Redesigning a Small Helical Binder for an Invasion Associated Locus B Family Protein

Third from the end of the target chain sits a leucine that much of the binder gathers around. The target is an invasion associated locus B family protein from Rhodobacterales, possibly one domain of a longer protein. The binder is a minibinder of 64 residues. Structures and outcomes alike are computed, not measured: each effect reported here rests on how a structure prediction model scores the interface.

Target: MKIWLGALGISLGLAHPLAAQENGKLPWSVNCGNPGIGTELVCEMTQSIVLTENNQRLTSIAFVKPAGKGETEAVLTLPFGLLFSEGLIAKVDDVEVARLEFLTCEAQGCFARSPVSSEWMSALRTGNQLTIESKNTAGDPISFGFDLTGFSKVSDLLP

Starting design: MTVEELKKKYPDEYEEIRDEIDKNKTLSDEEAQKFIIKLAAKYGVDSSDVFFLWILREEILNEQ

In silico complex, binder last:
Amino acid sequence: MKIWLGALGISLGLAHPLAAQENGKLPWSVNCGNPGIGTELVCEMTQSIVLTENNQRLTSIAFVKPAGKGETEAVLTLPFGLLFSEGLIAKVDDVEVARLEFLTCEAQGCFARSPVSSEWMSALRTGNQLTIESKNTAGDPISFGFDLTGFSKVSDLLP
Amino acid sequence: MTVEELKKKYPDEYEEIRDEIDKNKTLSDEEAQKFIIKLAAKYGVDSSDVFFLWILREEILNEQ
């Protein structure tokens, strides 16, 4: 798939035969750092997406392991206009694995957070797609999909 | 993100980083975490980018 934002797009027509056209691609970003408390590292893995229909809605999910705890936490950043009273349903390959509640909204979007249970973690490690289901304020279903490619490899590498 | 994007981002550092990964490709995940952080600091590159290259090390090391 080609991205033509503002470019005079030779979109698909320049599928020049790059030997590794999709190889070496990973949907996860990783950031590790010391919070200034000794030698412990705090790492997160993050995926951000733009809804293709809107193209202006940025969503993200981050998985973070707080130093000294070992329990992974999921943090969602979601666009405005979602119905809070319904909460959020997380599904892996169409199987419900968690429910999340909105935490707060700030200038850049709305946030939700949840511990990642062992069941949710197992699904993330074996599944293909994570979907966050919600409704807009008109009550219409809306969903956000995340590609789980490489989740196990990245998660196993991070402390 | 892609390997090709990282080659463009780090044109002077990429080959040396790739060589260092090759020399250490048998490290366990625990050992690799520390190696990656030190490697990123050594070359002044983003640690997340070195994690990315490590995860895909089989692909980048099969390049000629």

That leucine is the target's L157. In the starting design it touches the binder's helix 3 through D29, Q33 and I36, and helix 4 through F51, W54 and I55. Around it lie the target's strand residues V30 and C32, the loop residues G24 to L26, and K153 and V154 on a helix. The binder's first residues run along the loop, where M1 and V3 make backbone hydrogen bonds with L26 and G24. Each design below changes the running best, which at first is this starting design.

What does Q33->R do, replacing a neutral polar side chain on helix 3 with a longer, positively charged one?

Result: The design is predicted to bind more tightly, and it becomes the running best. Q33 hydrogen-bonds to the backbone of L157 and touches L157 and P159. R33 keeps all of this and adds a hydrogen bond to the backbone of L158. The longer side chain probably helps it reach both. Elsewhere the changes are mixed: D29 comes close to the like-charged D156, and S48 loses its contacts with V30.

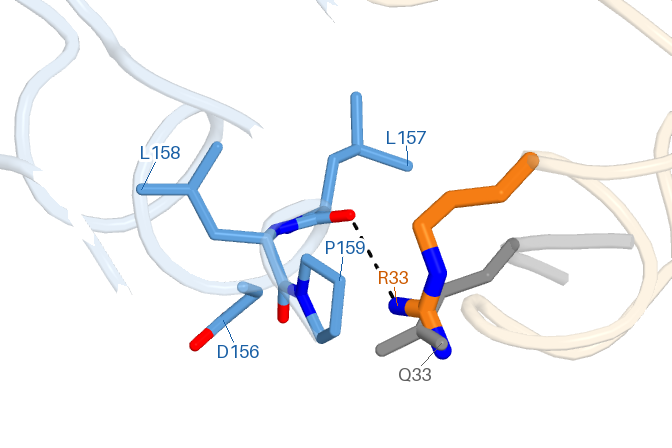
Close-up of Q33->R, with the old side chain in gray, the new one in orange and the target's D156, L157, L158 and P159 in blue. The close-ups each come from a single predicted structure, whose polar contacts are dashed; some don't hold up in repeat predictions, and the text doesn't count them.

What if three substitutions come together: L6->Y on helix 1, R33->Q on helix 3 and L56->I on helix 4?

Result: Computed binding goes down by a large margin, and the running best stays. The model no longer places the binder with confidence, so there are no new contacts to read. Before, R33 holds the backbone of L157 and L158, L56 touches G24, and L6 has no steady contact with the target. Q33 was already present in the starting design, which did have a clear pose, so R33->Q alone seems an unlikely cause. The other two cannot be separated.

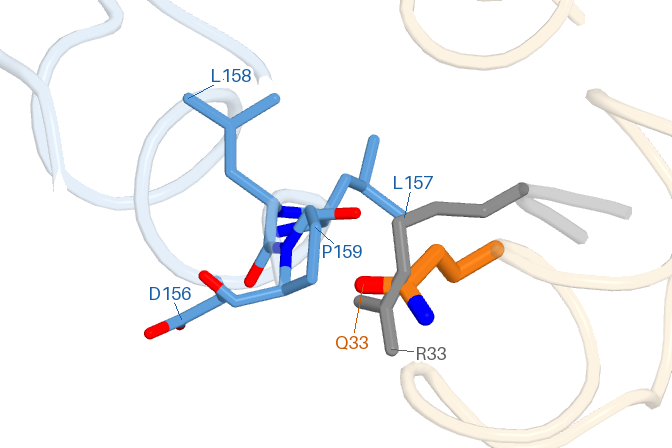
Close-up of R33->Q, with the target's D156, L157, L158 and P159.

How does the running best respond to T2->Y in the opening loop, with E58->I and E59->S near the end of helix 4?

Result: This design is predicted to bind far more weakly and is set aside. In the running best, T2 rests against K25, E58 makes only slight contact with L18, and E59 touches N23 and hydrogen-bonds to the backbone of G24. No trustworthy arrangement replaces these. Losing two negative charges may matter, but the group does not show which substitution does the harm.

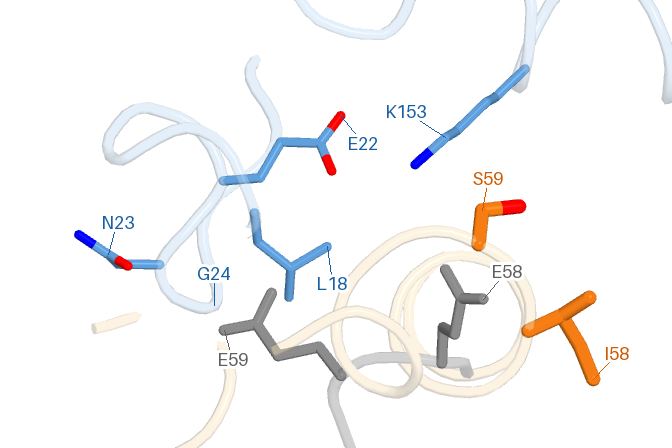
Close-up of E59->S and E58->I, laid onto the earlier design's pose, with the target's L18, E22, N23, G24 and K153.

What does R33->M do alone, trading a charged side chain on helix 3 for a flexible, greasy one?

Result: It is predicted to impair binding severely, so R33 stays. R33 hydrogen-bonds to the backbone of L157 and L158 while lying against L157 and P159. With M33 the predicted pose is lost. Methionine could still offer greasy contact, but its side chain is a poor hydrogen-bonding partner, which is a likely reason for the drop.

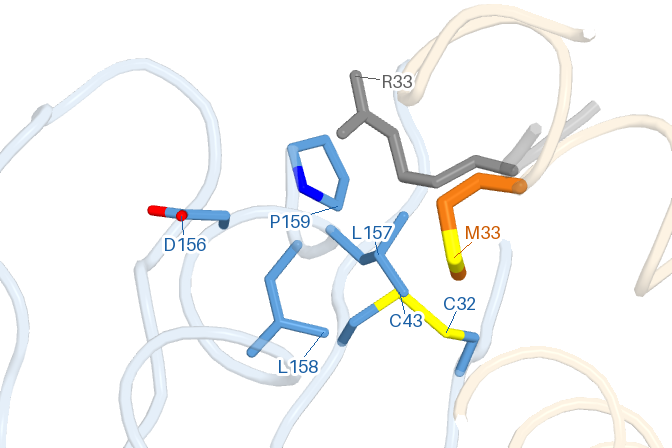
Close-up of R33->M, with the target's C32, C43, D156, L157, L158 and P159.

What if I55 on helix 4 becomes acidic, through I55->E?

Result: Predicted binding is far weaker, and the running best is unchanged. I55 sits against L26, V154 and L157, all greasy side chains. The model finds no reliable pose for E55. A negative charge is probably a poor match for such surroundings.

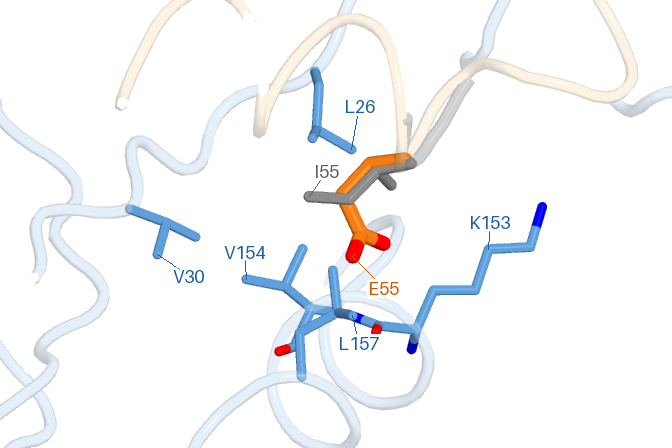
Close-up of I55->E, laid onto the earlier design's pose, with the target's L26, V30, K153, V154 and L157.

What does E59->R do near the end of helix 4, where it reverses the charge?

Result: The design is predicted to bind much more weakly, and E59 is kept. E59 touches N23 and hydrogen-bonds to the backbone of G24; with R59, the model cannot settle on a pose. Arginine can hydrogen-bond too, so the reversed charge or the larger size is the likelier problem.

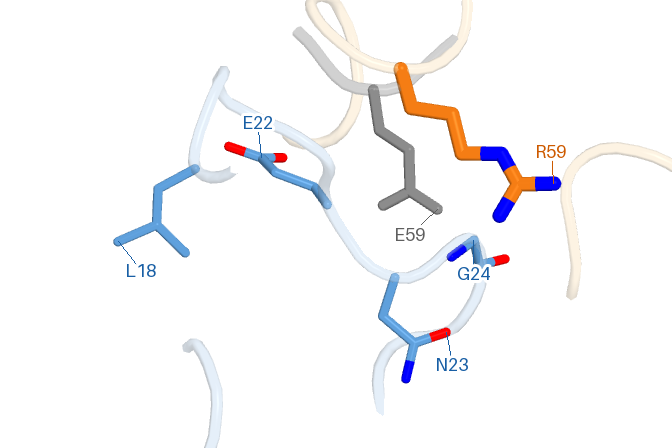
Close-up of E59->R, with the target's L18, E22, N23 and G24.

What happens when R33->Q is joined by S48->N and I55->E, both on helix 4?

Result: Computed binding again falls steeply, and nothing is carried forward. R33 loses its modelled place by L157, L158 and P159, S48 its slight contact with S29, V30 and N31, and I55 its greasy neighbors, with no dependable pose in exchange. Since I55->E has the same large effect alone, it is probably enough to explain this result. The effect of S48->N stays unknown.

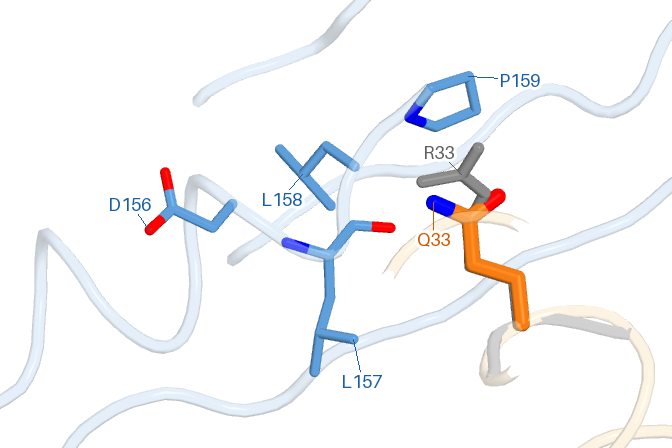
Close-up of R33->Q, laid onto the earlier design's pose, with the target's D156, L157, L158 and P159.

What if A32->W on helix 3 is combined with E58->M and E59->L on helix 4?

Result: The combination is predicted to impair binding greatly, and the running best stands. A32 only grazes L157, E58 only grazes L18, and E59 contacts N23 and the backbone of G24. The new side chains have no confidently predicted positions. A bulky ring replaces a very small side chain while two negative charges vanish; either change could be harmful, and this design cannot tell them apart.

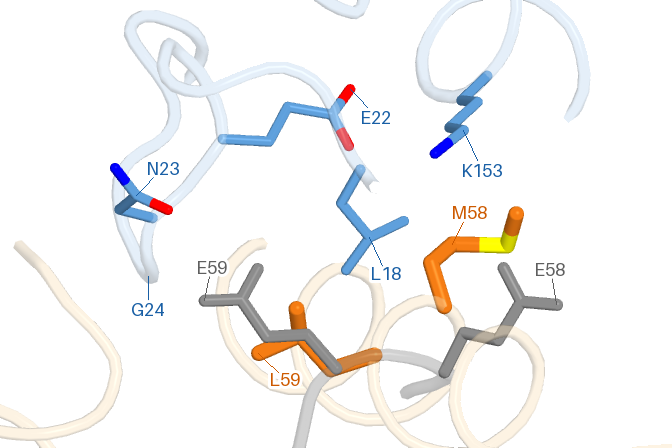
Close-up of E59->L and E58->M, laid onto the earlier design's pose, with the target's L18, E22, N23, G24 and K153.

How does R33->E fare, swapping positive charge for negative on helix 3?

Result: It is predicted to bind far more weakly, and R33 remains. The hydrogen bonds from R33 to the backbone of L157 and L158, and its contacts with L157 and P159, give way to an uncertain pose. D156, the neighbor of L157 in the target chain, is itself negative, so repulsion is a plausible reason.

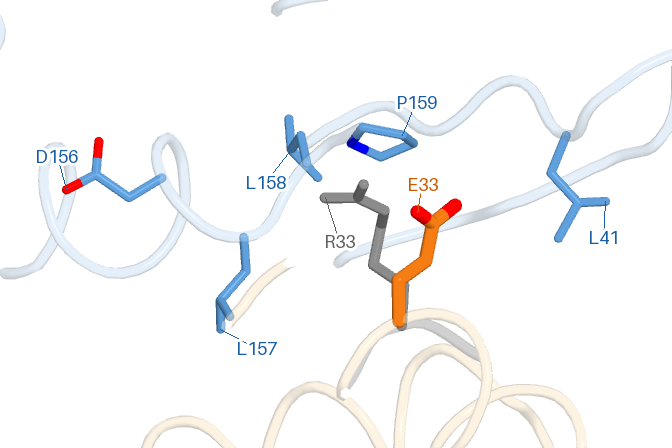
Close-up of R33->E, with the target's L41, D156, L157, L158 and P159.

What do I55->V and L56->M do together on helix 4, one trimming a greasy side chain and the other making its neighbor more flexible?

Result: The pair is predicted to improve binding and becomes the running best. I55 touches L26, V154 and L157, whereas V55 touches K153 and V154. L56 meets only G24, whereas M56 meets G24 and L26. The whole pose shifts: R33 and I36 now reach L41, I37 reaches P35, and D29 moves away from D156. Easing that like-charge approach may help, but the two substitutions share the credit.

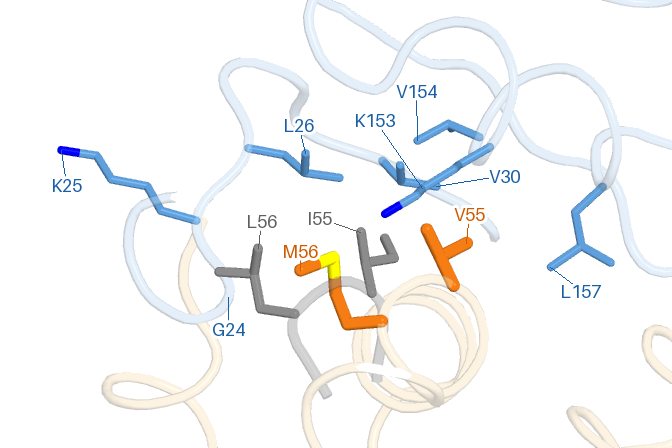
Close-up of I55->V and L56->M, with the target's G24, K25, L26, V30, K153, V154 and L157.

What if I37->F on helix 3 arrives with F51->L and M56->Q on helix 4?

Result: Computed binding drops sharply, and all three are dropped. The binder's I37 touches the target's P35, I37 and L41. F51 lies among V30, C32, L41, C43, V154, L157 and L158, and M56 meets G24 and L26. None of these contacts has a confident replacement. Sizes change at two greasy positions and a polar group enters at a third, so the cause stays open.

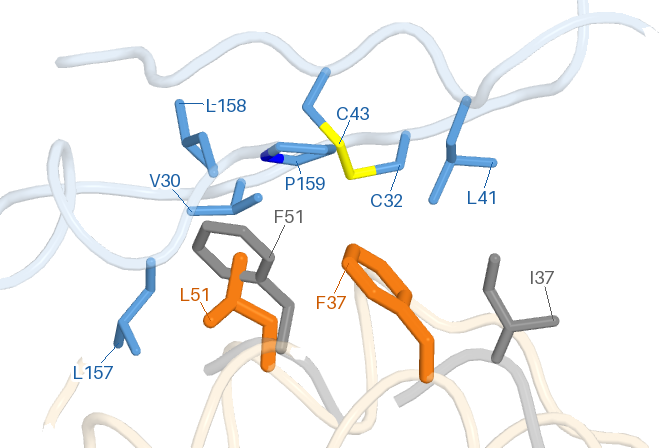
Close-up of F51->L and I37->F, with the target's V30, C32, L41, C43, L157, L158 and P159.

What does T2->S do in the opening loop, removing one methyl group?

Result: This design is predicted to bind more tightly and is carried forward. S2 keeps the contact T2 has with K25. The visible gain is next door: M1 adds a backbone hydrogen bond with W28 and touches S29 and V30. The smaller side chain may let the loop settle closer to the target.

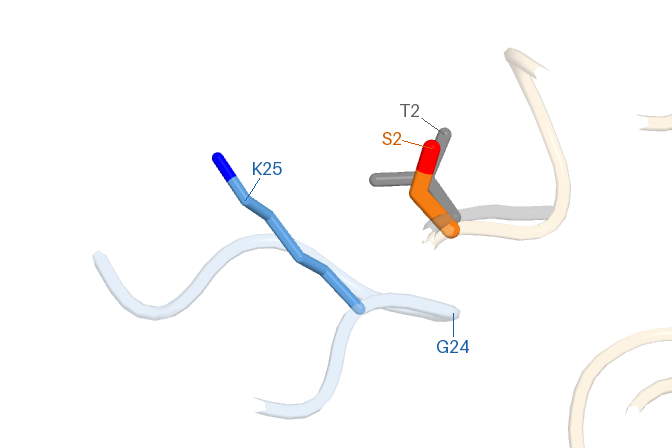
Close-up of T2->S, with the target's G24 and K25.

What does F51->R do alone, putting a long charged side chain on helix 4 in place of an aromatic ring?

Result: Binding is predicted to be much weaker, and F51 is retained. F51 touches V30, C32, L41, C43, V154 and L157, a largely greasy group. R51 leaves the model without a clear pose. A positive charge probably fits badly where a greasy ring was.

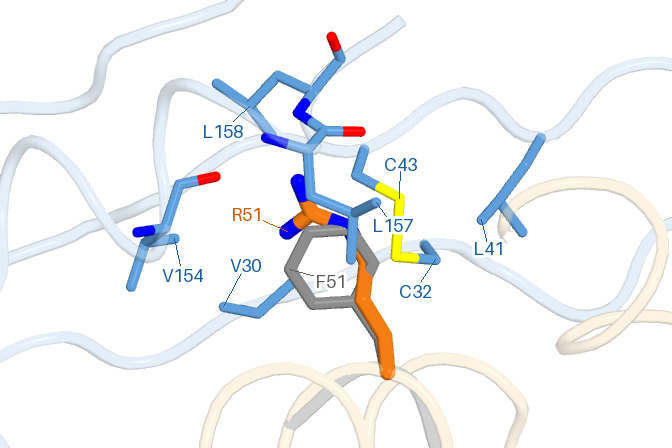
Close-up of F51->R, laid onto the earlier design's pose, with the target's V30, C32, L41, C43, V154, L157 and L158.

How does V55->F behave, keeping helix 4 greasy here but adding a bulky ring?

Result: The substitution is predicted to impair binding by a large margin, so V55 stays. V55 rests against K153 and V154, and no reliable contacts replace these. Isoleucine was accepted here earlier, so greasiness is not the obstacle; the extra size probably is.

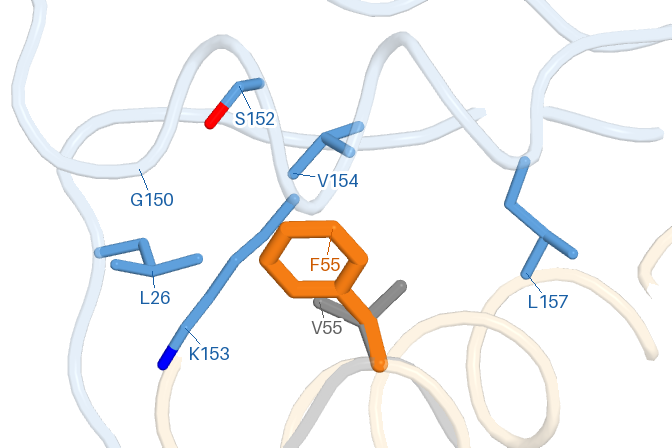
Close-up of V55->F, laid onto the earlier design's pose, with the target's L26, G150, S152, K153, V154 and L157.

What do L6->I on helix 1 and D29->N and I37->V on helix 3 do as a group?

Result: Computed binding goes up, and all three join the running best. D29 touches L157; N29 does too, and adds a hydrogen bond to the backbone of D156. The binder's I37 touches P35, I37 and L41 on the target, while V37 keeps P35 and L41. Position 6 has no steady target contact before or after. Removing a negative charge near D156 may contribute, though the group does not isolate it.

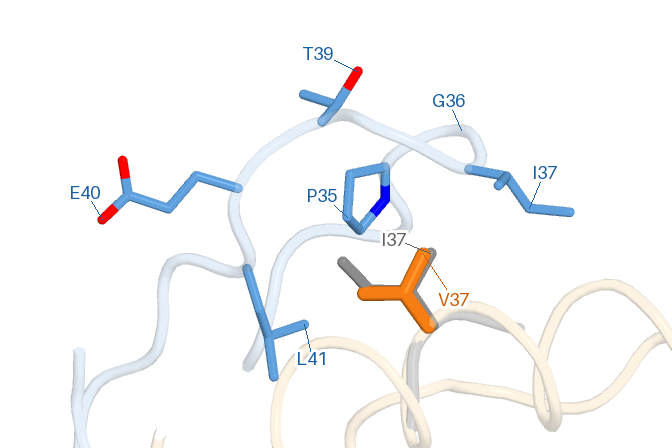
Close-up of I37->V, with the target's P35, G36, I37, T39, E40 and L41.

What if I36->F places an aromatic ring on helix 3?

Result: The design is predicted to bind more weakly, though its pose survives, and I36 is kept. Both I36 and F36 touch L41. The losses are nearby: R33 no longer touches L41 or L157, and the backbone of S47 loses its hydrogen bond to N34. The bulkier ring may be crowding its neighbors.

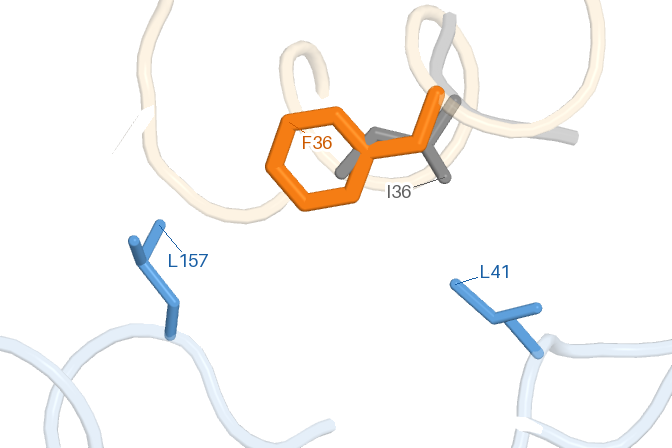
Close-up of I36->F, with the target's L41 and L157.

What does M56->L do on helix 4, exchanging one greasy side chain for another of similar size?

Result: Predicted binding is essentially unchanged, so the substitution is not adopted. Both M56 and L56 touch G24 and L26, which fits the flat outcome. It also hints that V55 mattered more than M56 when the two arrived together, although the rest of the design has changed since.

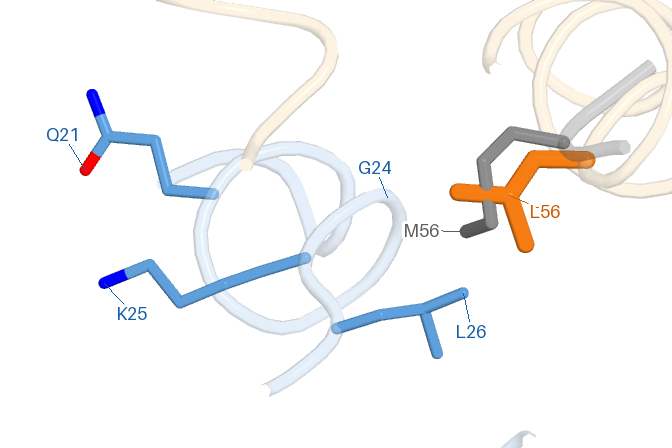
Close-up of M56->L, with the target's Q21, G24, K25 and L26.

The overall best is therefore the design that brought in L6->I, D29->N and I37->V. It is predicted to bind far more tightly than the starting design, with a confident pose.

Final design: MSVEEIKKKYPDEYEEIRDEIDKNKTLSNEEARKFIVKLAAKYGVDSSDVFFLWVMREEILNEQ

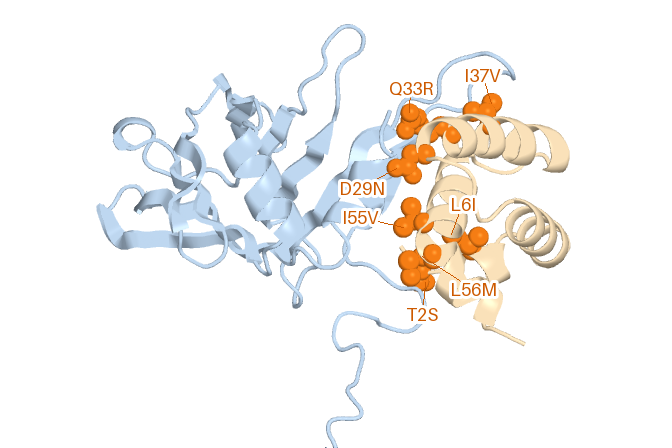
The whole final complex, with the target in pale blue, the binder in pale orange and the side chains that differ from the start as orange spheres.

What does this target want from a binder? Beside L157, the predictions favor arginine at position 33. Glutamine serves less well, while methionine and glutamate each do great harm alone. At 51, they favor phenylalanine among V30, C32, C43, V154, L157 and L158; arginine fails there by itself, and leucine was seen only in a group that did poorly.

Position 55 calls for a modest, branched greasy side chain facing K153 and V154. Valine and isoleucine both give confident poses, whereas glutamate and phenylalanine do not. At 56, methionine and leucine look interchangeable against G24 and L26. At 36, isoleucine is preferred to phenylalanine beside L41. At 37, valine does well facing P35 and L41, though it came with other substitutions.

Near the end of helix 4, the predictions favor keeping E59, which forms a salt bridge with K153 in the final model. Arginine there is strongly disfavored; serine and leucine appeared only in failing groups. At 29, asparagine looks promising beside D156, with its separate effect unproven. In the opening loop, a small serine at position 2 goes with closer M1 contacts along W28, S29 and V30, while S47 and S48 hydrogen-bond to the strand and loop at C32, G33 and N34.

Above all, the predictions advise against putting charge among the greasy residues around V154 and L157, negative charge at position 33 near D156, or a bulky ring at 36 or 55.